The target is a dehydratase from Sphingomonas.

Target sequence: MAGRYYDEWQVGDRLTHEIRRTVTETDNLLFSTMTHNPQPLHLDIEAAKASEFGQILVNGTFTFALMIGLSVGDTTLGTLVANLGYDKLVMPNPVFIGDTMRAETEVSELKDSRSRPNAGIVTFTHRLINQRDQIVCQCLRSALLLRRAG

Starting minibinder sequence: SEAAYARFQKRQAREMLRDDPSLTEEQRAFLRRLVAASDEEMPELMLEGADNSDEGAKVLQQLFI

Structure prediction before any mutation:
């Protein structure tokens, strides 16, 4: 896996990332406790069973982190100067323990950097998709990437 | 379930409409669309809101707590 330089991207490029990941109890437990999210929906099986969801609801911020992580290897690995920001984060479908995720990335915009002539800004649309082909997470991500020539 | 998740989101949208005086009219209009949607329409409507409107995206982010 290797990232691409700014000048190797075109608007409308689409990638289906190779690695799939099943979300485990351990993933959700460790992420939620490490980041101090105490919601019973994520951490208390008895509360989750009694809830309208009927089971543990996976922490949405873990889902977001997983989506980005699955995209790194063949987008920005080794070419990233900095993440400039994330926008329009939505979670249209829930994630439950045992769901298997894949990620897709599309290039939505390219913009030359005036202040950094050796780099450019790529805006990615990232999507995380479950085993039933439902989008569970989507965002825009603006990344400052190196040019190959500079 | 997916249906329970959609119903939960619609309940949150109703509460925002009732309780949050700081919402803009564009945000209110989008929230009304969410409340009126079928459970099955919710994921597509949320994606539409994120894609097409900065105000829609802002309101959607408030639903995810």

All structures and binding effects here are computed rather than measured, and they may be mistaken.

## Candidate 1

The binder's Phe8 rests on the target's Glu52 and Phe53, Leu47 on its Pro92, Ile135 and Gln138, and Asp51 hydrogen-bonds to its Gln138. What do Phe8Tyr, Leu47Asn and Asp51Asn do?

Prediction: The candidate scores below the starting design, with no reliable placement on the target. Polar asparagine may be a poor substitute for leucine on a largely nonpolar patch.

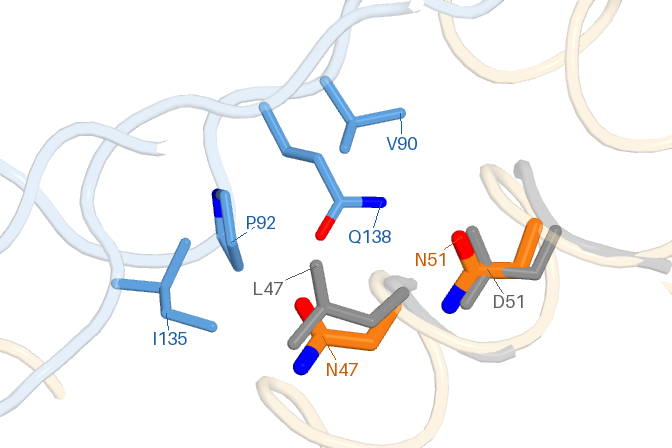
Leu47Asn and Asp51Asn overlaid on the earlier pose near Pro92, Ile135 and Gln138, with old side chains gray, new ones orange and target residues blue. Dashes in these pictures mark polar contacts in a single prediction; only those that persist from model to model count as bonds in the text.

## Candidate 2

Ala4 lies against the target's Glu52 and Phe53, Gln61 grazes its Asp87 to Leu89, and Phe64 covers its Val90 and Met91. How do Ala4Tyr, Gln61Phe and Phe64Trp fare?

Prediction: By the model, binding is less likely, and the pose is uncertain. Every mutation adds bulk, so crowding is plausible. The starting design remains the current lead.

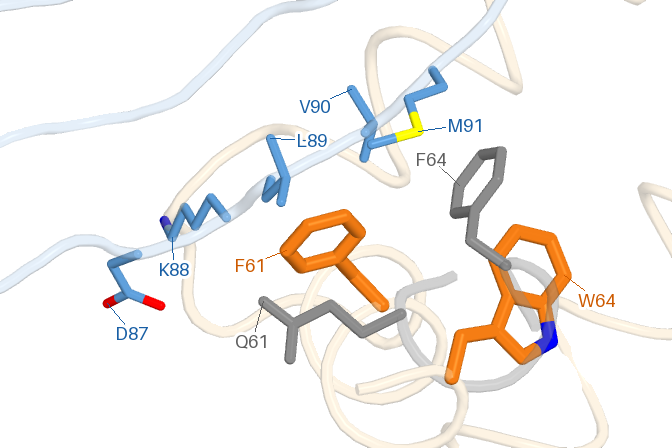
Phe64Trp and Gln61Phe overlaid on the earlier pose beside target residues Asp87 to Met91.

## Candidate 3

Glu2 touches the target's Pro94 and forms a salt bridge with its Arg132, while Ala50 and Leu60 both meet its Val90. What follows from Glu2Trp, Ala50Gln and Leu60Ile?

Prediction: This scores below the current lead, with no clear binding position. A longer or differently branched side chain may fit badly around Val90.

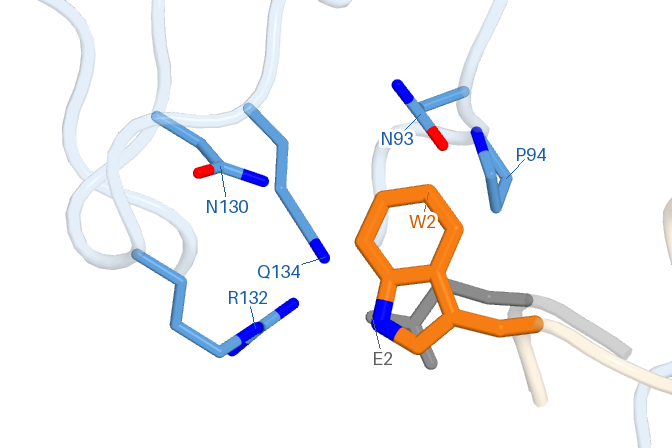
Glu2Trp with the target's Asn93, Pro94 and Arg132.

## Candidate 4

Met46 sits on the target's Pro92, Phe64 on its Val90 and Met91, and Glu2 pairs with its Arg132. Where do Glu2Ala, Met46Gln and Phe64Asn take us?

Prediction: The candidate is more likely to bind, by the model, and becomes the current lead. Ala2 gives up the salt bridge, and Gln46 still meets Pro92. Asn64 hydrogen-bonds to the target's backbone at Leu89 and Met91. New hydrogen bonds also join the binder's Gln9 to the Met91 backbone, and the backbones of its Ala50 and Ile65 to the target's Lys88 and His42, respectively. An amide can satisfy exposed backbone groups as a phenyl ring cannot, which may explain the gain, though the mutations share the credit.

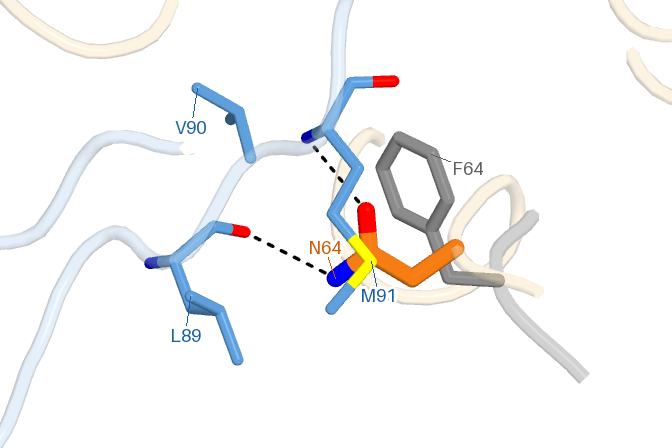
Phe64Asn with the target's Leu89, Val90 and Met91.

## Candidate 5

Pro43 contacts the target's Pro92 and Asn93, and Asn64 holds its backbone. Ile65 leans on the target's Phe53 and Leu57, with backbone hydrogen bonds to its His42 and Gly60. What about Pro43Trp, Asn64Phe and Ile65Val?

Prediction: The model finds binding far less likely and offers no dependable pose. Phenylalanine cannot make Asn64's side-chain hydrogen bonds, but the starting design had it too, so the other mutations probably contribute.

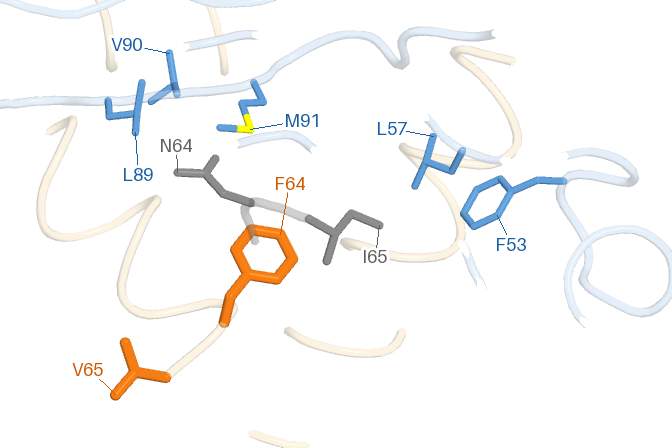
Ile65Val and Asn64Phe overlaid on the earlier pose near the target's Phe53, Leu57, Leu89 and Met91.

## Candidate 6

Ala4 now only brushes the target's Glu52 and Phe53. Leu47 still meets its Pro92, Ile135 and Gln138, and Ile65 its Phe53 and Leu57. How do Ala4Lys, Leu47Phe and Ile65Phe compare?

Prediction: They score far below the current lead, leaving the placement unresolved. Rigid rings may not fit where branched aliphatic chains do.

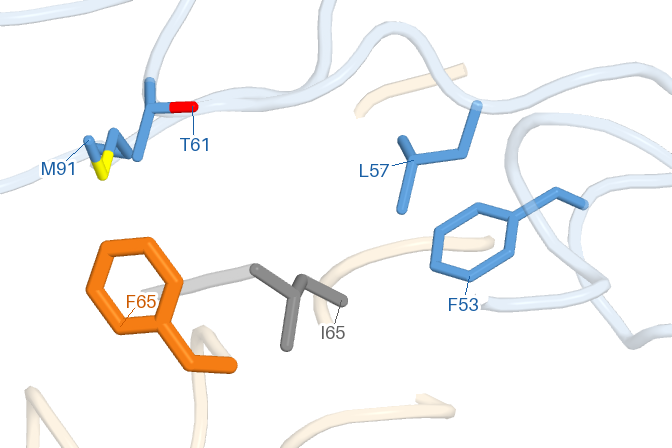
Ile65Phe with the target's Phe53, Leu57, Thr61 and Met91.

## Candidate 7

The binder's Phe30 and Gly56 make no lasting contact with the target, whose Val90 lies against Leu60. What comes of Phe30Tyr, Gly56Ala and Leu60Ala?

Prediction: The candidate scores above the current lead and replaces it. Tyr30 and Ala56 stay off the interface, and Ala60 only skims Val90. Gln61 now settles on the target's Lys88 and Leu89, hydrogen-bonding to the Leu89 backbone, while Ile65 loses its bond to His42. Perhaps the smaller Ala60 lets the last helix approach more closely, and Ala56 steadies that helix better than glycine.

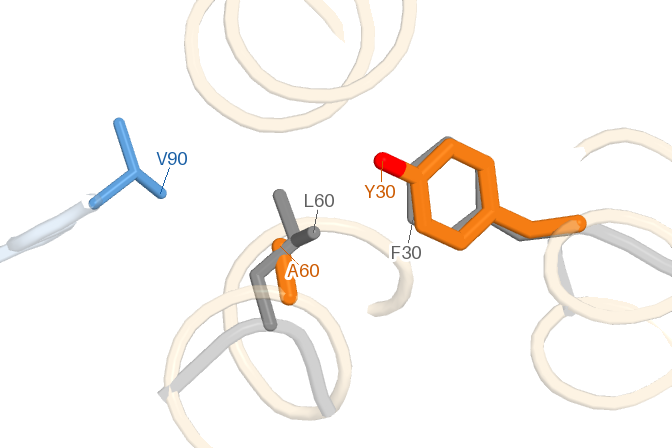
Leu60Ala and Phe30Tyr, shown with the target's Val90.

## Candidate 8

Phe8 touches the target's Glu52 and Phe53, Gln46 touches its Pro92, and Glu40 has no regular partner there. What is the effect of Phe8Met, Glu40Lys and Gln46Met?

Prediction: Binding is about as likely as before, by the model, and the current lead stays. Met8 keeps only Phe53, Lys40 remains out of contact, and Met46 reaches Val90 as well as Pro92. Ala4 gains contact with Glu52, while Tyr5 loses the target's Leu57 and Ala50 loses Val90. These shifts may cancel.

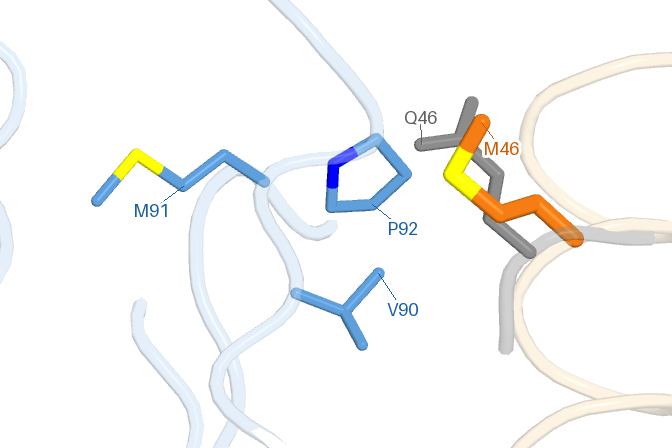
Gln46Met with the target's Val90, Met91 and Pro92.

## Candidate 9

Gln46 meets the target's Pro92 and Ala57 its Lys88. Ala50 touches the target's Val90 and bonds through its own backbone to Lys88. What happens with Gln46Met, Ala50Thr and Ala57Arg?

Prediction: The result scores far below the current lead, without a credible pose. Met46 was tolerated in candidate 8, so suspicion falls on the other mutations. Threonine may crowd Val90, and arginine brings bulk and positive charge toward Lys88.

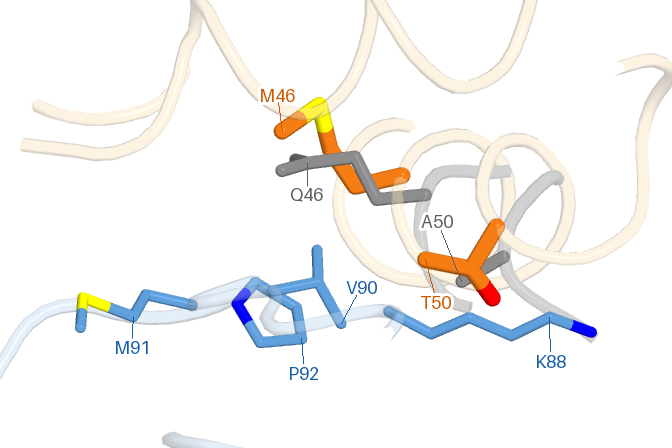
Ala50Thr and Gln46Met with target residues Lys88, Val90, Met91 and Pro92.

## Candidate 10

Tyr5 nestles among the target's Phe53, Leu57 and Pro92 to Pro94, hydrogen-bonding to its Met91 backbone. Ala4 skims the target's Glu52 and Phe53, and Leu47 covers its Pro92, Ile135 and Gln138. How do Ala4Val, Tyr5Phe and Leu47Lys turn out?

Prediction: The candidate is much less likely to bind, by the model, and cannot be placed with confidence. Losing the tyrosine hydroxyl and putting a charge on a nonpolar patch could each be costly.

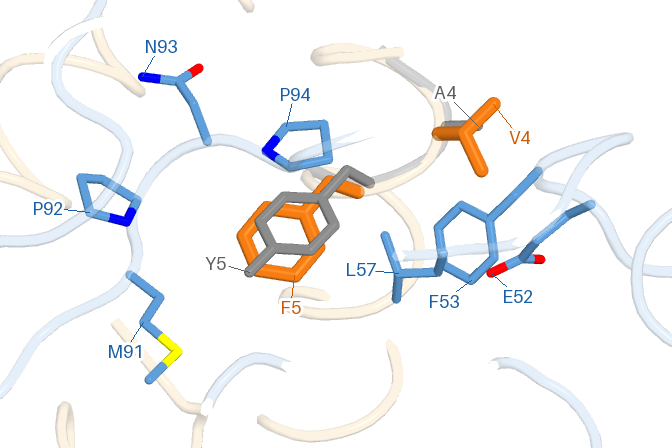
Tyr5Phe and Ala4Val overlaid on the earlier pose near the target's Glu52, Phe53, Met91 and Pro94.

## Candidate 11

Tyr5 bonds to the target's Met91 backbone, Ala57 abuts its Lys88, and Ile65 touches its Leu57. What do you expect from Tyr5Trp, Ala57Leu and Ile65Thr?

Prediction: This scores well below the current lead, and no trustworthy pose emerges. Tryptophan and leucine may be too large for their sites, and threonine offers Leu57 less nonpolar surface.

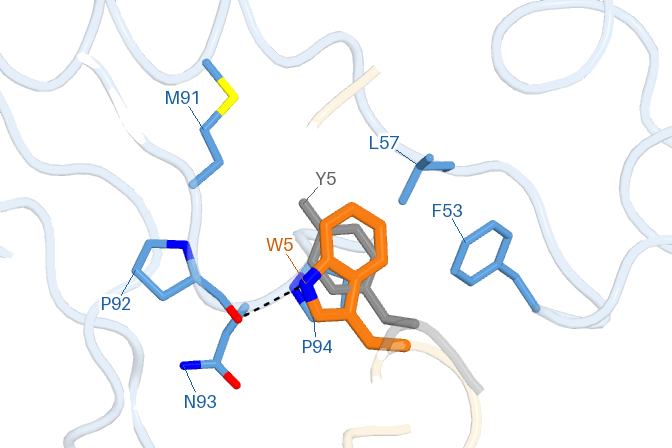
Tyr5Trp with the target's Phe53, Leu57 and Met91 to Pro94.

## Candidate 12

Phe8 lies on the target's Glu52 and Phe53, and Gln12 makes no persistent contact. Gln61 rests on the target's Lys88 and Leu89, bonding to the Leu89 backbone. What do Phe8Val, Gln12Lys and Gln61Glu bring?

Prediction: By the model, binding is more likely, and this becomes the current lead. Val8 keeps both partners, Lys12 stays off the target, and Ala4 gains contact with Glu52. Glu61 hydrogen-bonds to the backbone of both Lys88 and Leu89. A carboxylate is a good acceptor for backbone NH groups, which may outweigh repulsion from the target's nearby Asp87, though Glu61 is not tested alone.

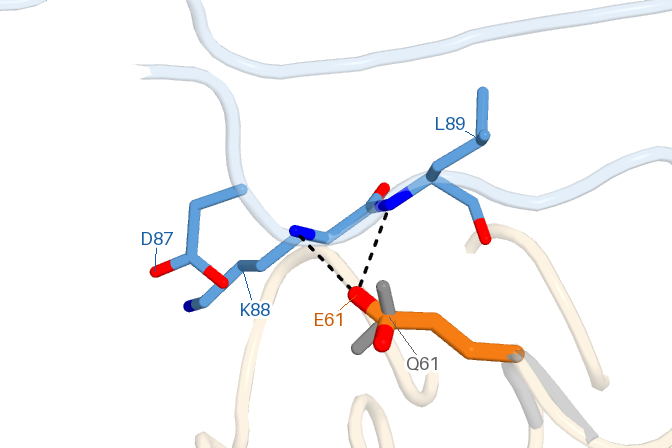
Gln61Glu with the target's Asp87, Lys88 and Leu89.

## Candidate 13

Arg11 forms a salt bridge with the target's Glu52, Asp51 bonds to its Gln138, and Glu61 to its backbone at Lys88 and Leu89. Where do Arg11Tyr, Asp51Ala and Glu61Tyr leave the design?

Prediction: It scores far below the current lead. Tyr11 has no stable contact, Ala51 only grazes Lys88, and Tyr61 only grazes Leu89. Ile65 picks up the target's Phe53, but Ala50 loses its hold on Val90. The lost polar interactions are the likely cause.

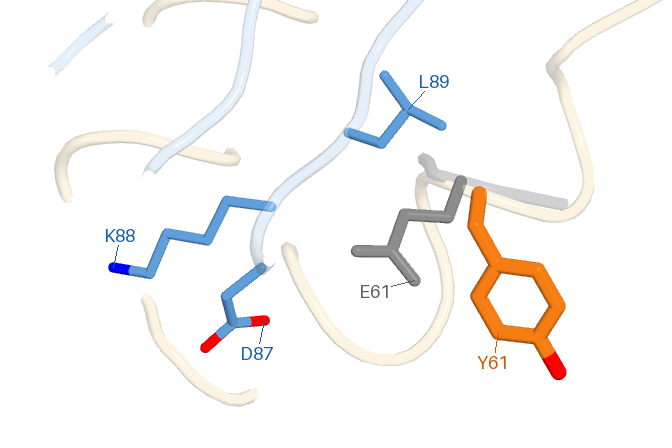
Glu61Tyr with the target's Asp87, Lys88 and Leu89.

## Candidate 14

Gln46 contacts the target's Pro92, Ala57 its Lys88, and Ala60 just reaches its Val90. What is the outcome of Gln46Met, Ala57Glu and Ala60Met?

Prediction: The model makes binding much less likely, despite new contacts. Both methionines press on Val90, and Glu57 gains a salt bridge and a backbone hydrogen bond with Lys88, though it sits near the negative Asp87. Meanwhile Gln9 loses its bond to the target's Met91, Glu61 its bond to Lys88, and Tyr5 its contact with the target's Leu57. The larger side chains may push the binder out of position.

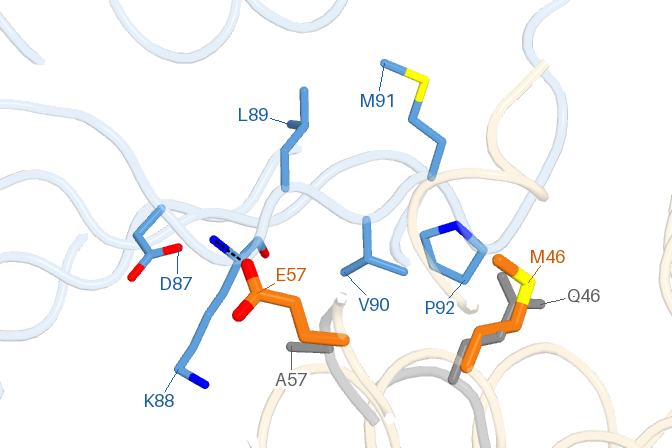
Gln46Met and Ala57Glu with target residues Asp87 to Pro92.

## Candidate 15

Tyr5 sits between the target's Phe53 and its Met91 to Pro94 loop, Ala50 meets its Lys88 and Val90, and Ile65 its Leu57. How do Tyr5Lys, Ala50Leu and Ile65Met perform?

Prediction: The candidate scores far below the current lead, with its position in doubt. Lysine lacks the ring that fills the Tyr5 site, and leucine may overfill the space beside Val90.

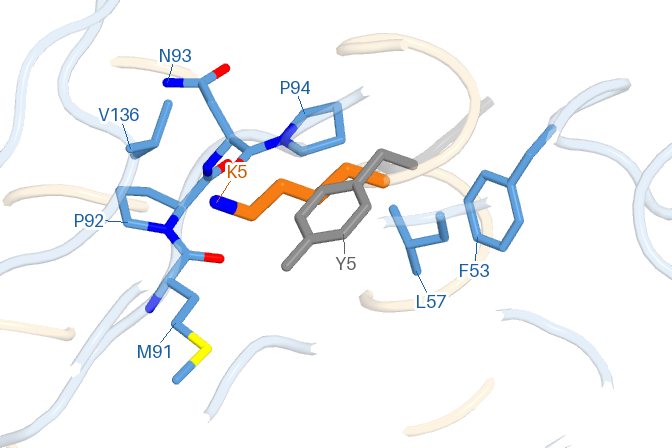
Tyr5Lys overlaid on the earlier pose among the target's Phe53, Leu57 and Met91 to Pro94.

## Candidate 16

Ser1 brushes the target's Phe53, Pro94 and Phe96. Leu47 lies on its Pro92, Ile135 and Gln138, and Ala57 on its Lys88. What results from Ser1Ala, Leu47Ala and Ala57Val?

Prediction: Binding is far less likely, by the model, and no convincing pose appears. Alanine probably leaves Leu47's patch uncovered, while valine adds bulk and suits a helix less well.

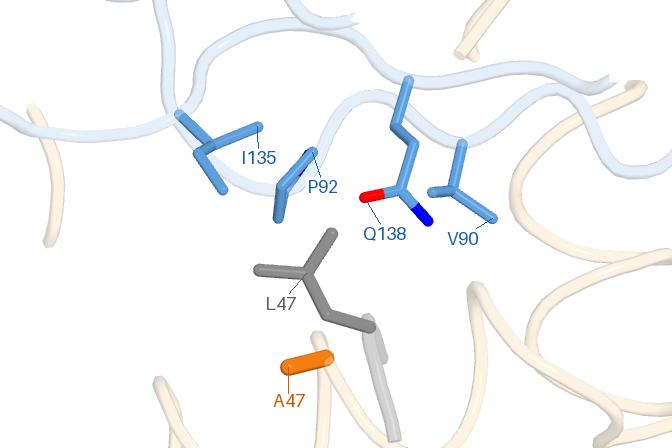
Leu47Ala overlaid on the earlier pose near the target's Val90, Pro92, Ile135 and Gln138.

## Candidate 17

Tyr5 bonds to the target's backbone at Met91 and Glu61 at Lys88 and Leu89, while Ala60 skims its Val90. What do Tyr5Val, Ala60Val and Glu61Thr do?

Prediction: They score far below the current lead, with no secure placement. Val5 and Thr61 are probably too short to reach the target's backbone, and all of the new residues are beta-branched, which can weaken helices.

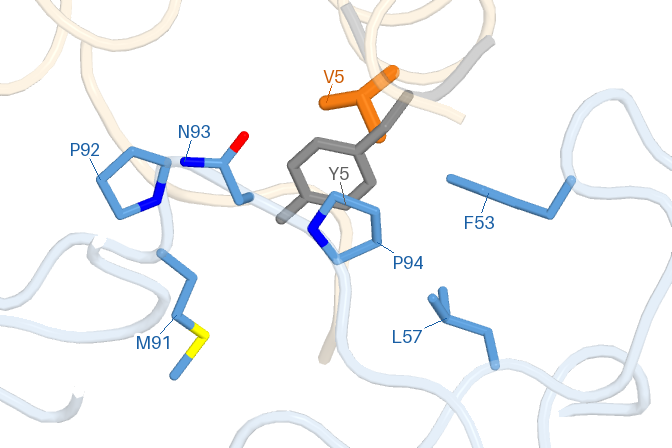
Tyr5Val with the target's Phe53, Leu57 and Met91 to Pro94.

## What this target wants

The best design is candidate 12, which scores far above the start and has a confidently predicted interface. It carries Glu2Ala, Phe8Val, Gln12Lys, Phe30Tyr, Met46Gln, Gly56Ala, Leu60Ala, Gln61Glu and Phe64Asn.

Final sequence: SAAAYARVQKRKAREMLRDDPSLTEEQRAYLRRLVAASDEEMPELQLEGADNSDEAAKVAEQLNI

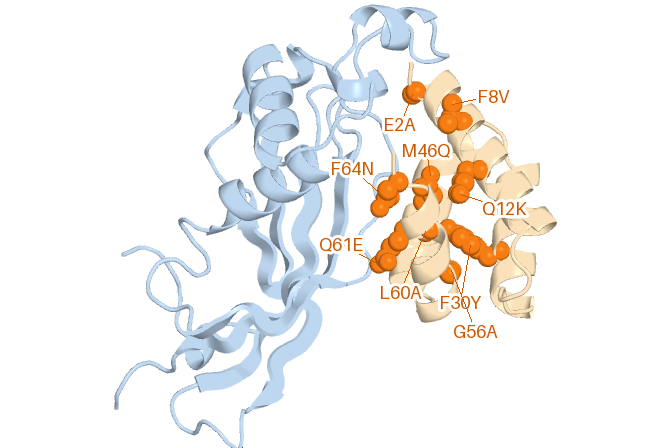
The whole final complex, with the target pale blue, the binder pale orange and side chains that differ from the start as orange spheres.

Mutations always come in groups here, so each preference is an inference. Above all, the predictions favor polar side chains that reach the target's backbone from Lys88 to Met91: the binder's Tyr5, Gln9, Glu61 and Asn64. Around these, they favor keeping Leu47 on the target's Pro92 and Ile135, Pro43 on its Pro92 and Asn93, and Ile65 on its Leu57. The binder's Arg11, Asp51 and Asp54 supply polar partners for the target's Glu52, Gln138 and Lys88, respectively.

Alanine is favored at binder positions 4, 50, 57 and 60, probably because it allows a close approach. Positions 8 and 46 look more forgiving, with phenylalanine, methionine or valine at the first and glutamine or methionine at the second. The predictions argue against enlarging those alanines, replacing Tyr5, Leu47 or Ile65, or putting aromatic rings at positions 61 and 64, where smaller polar groups can bond to the target's backbone.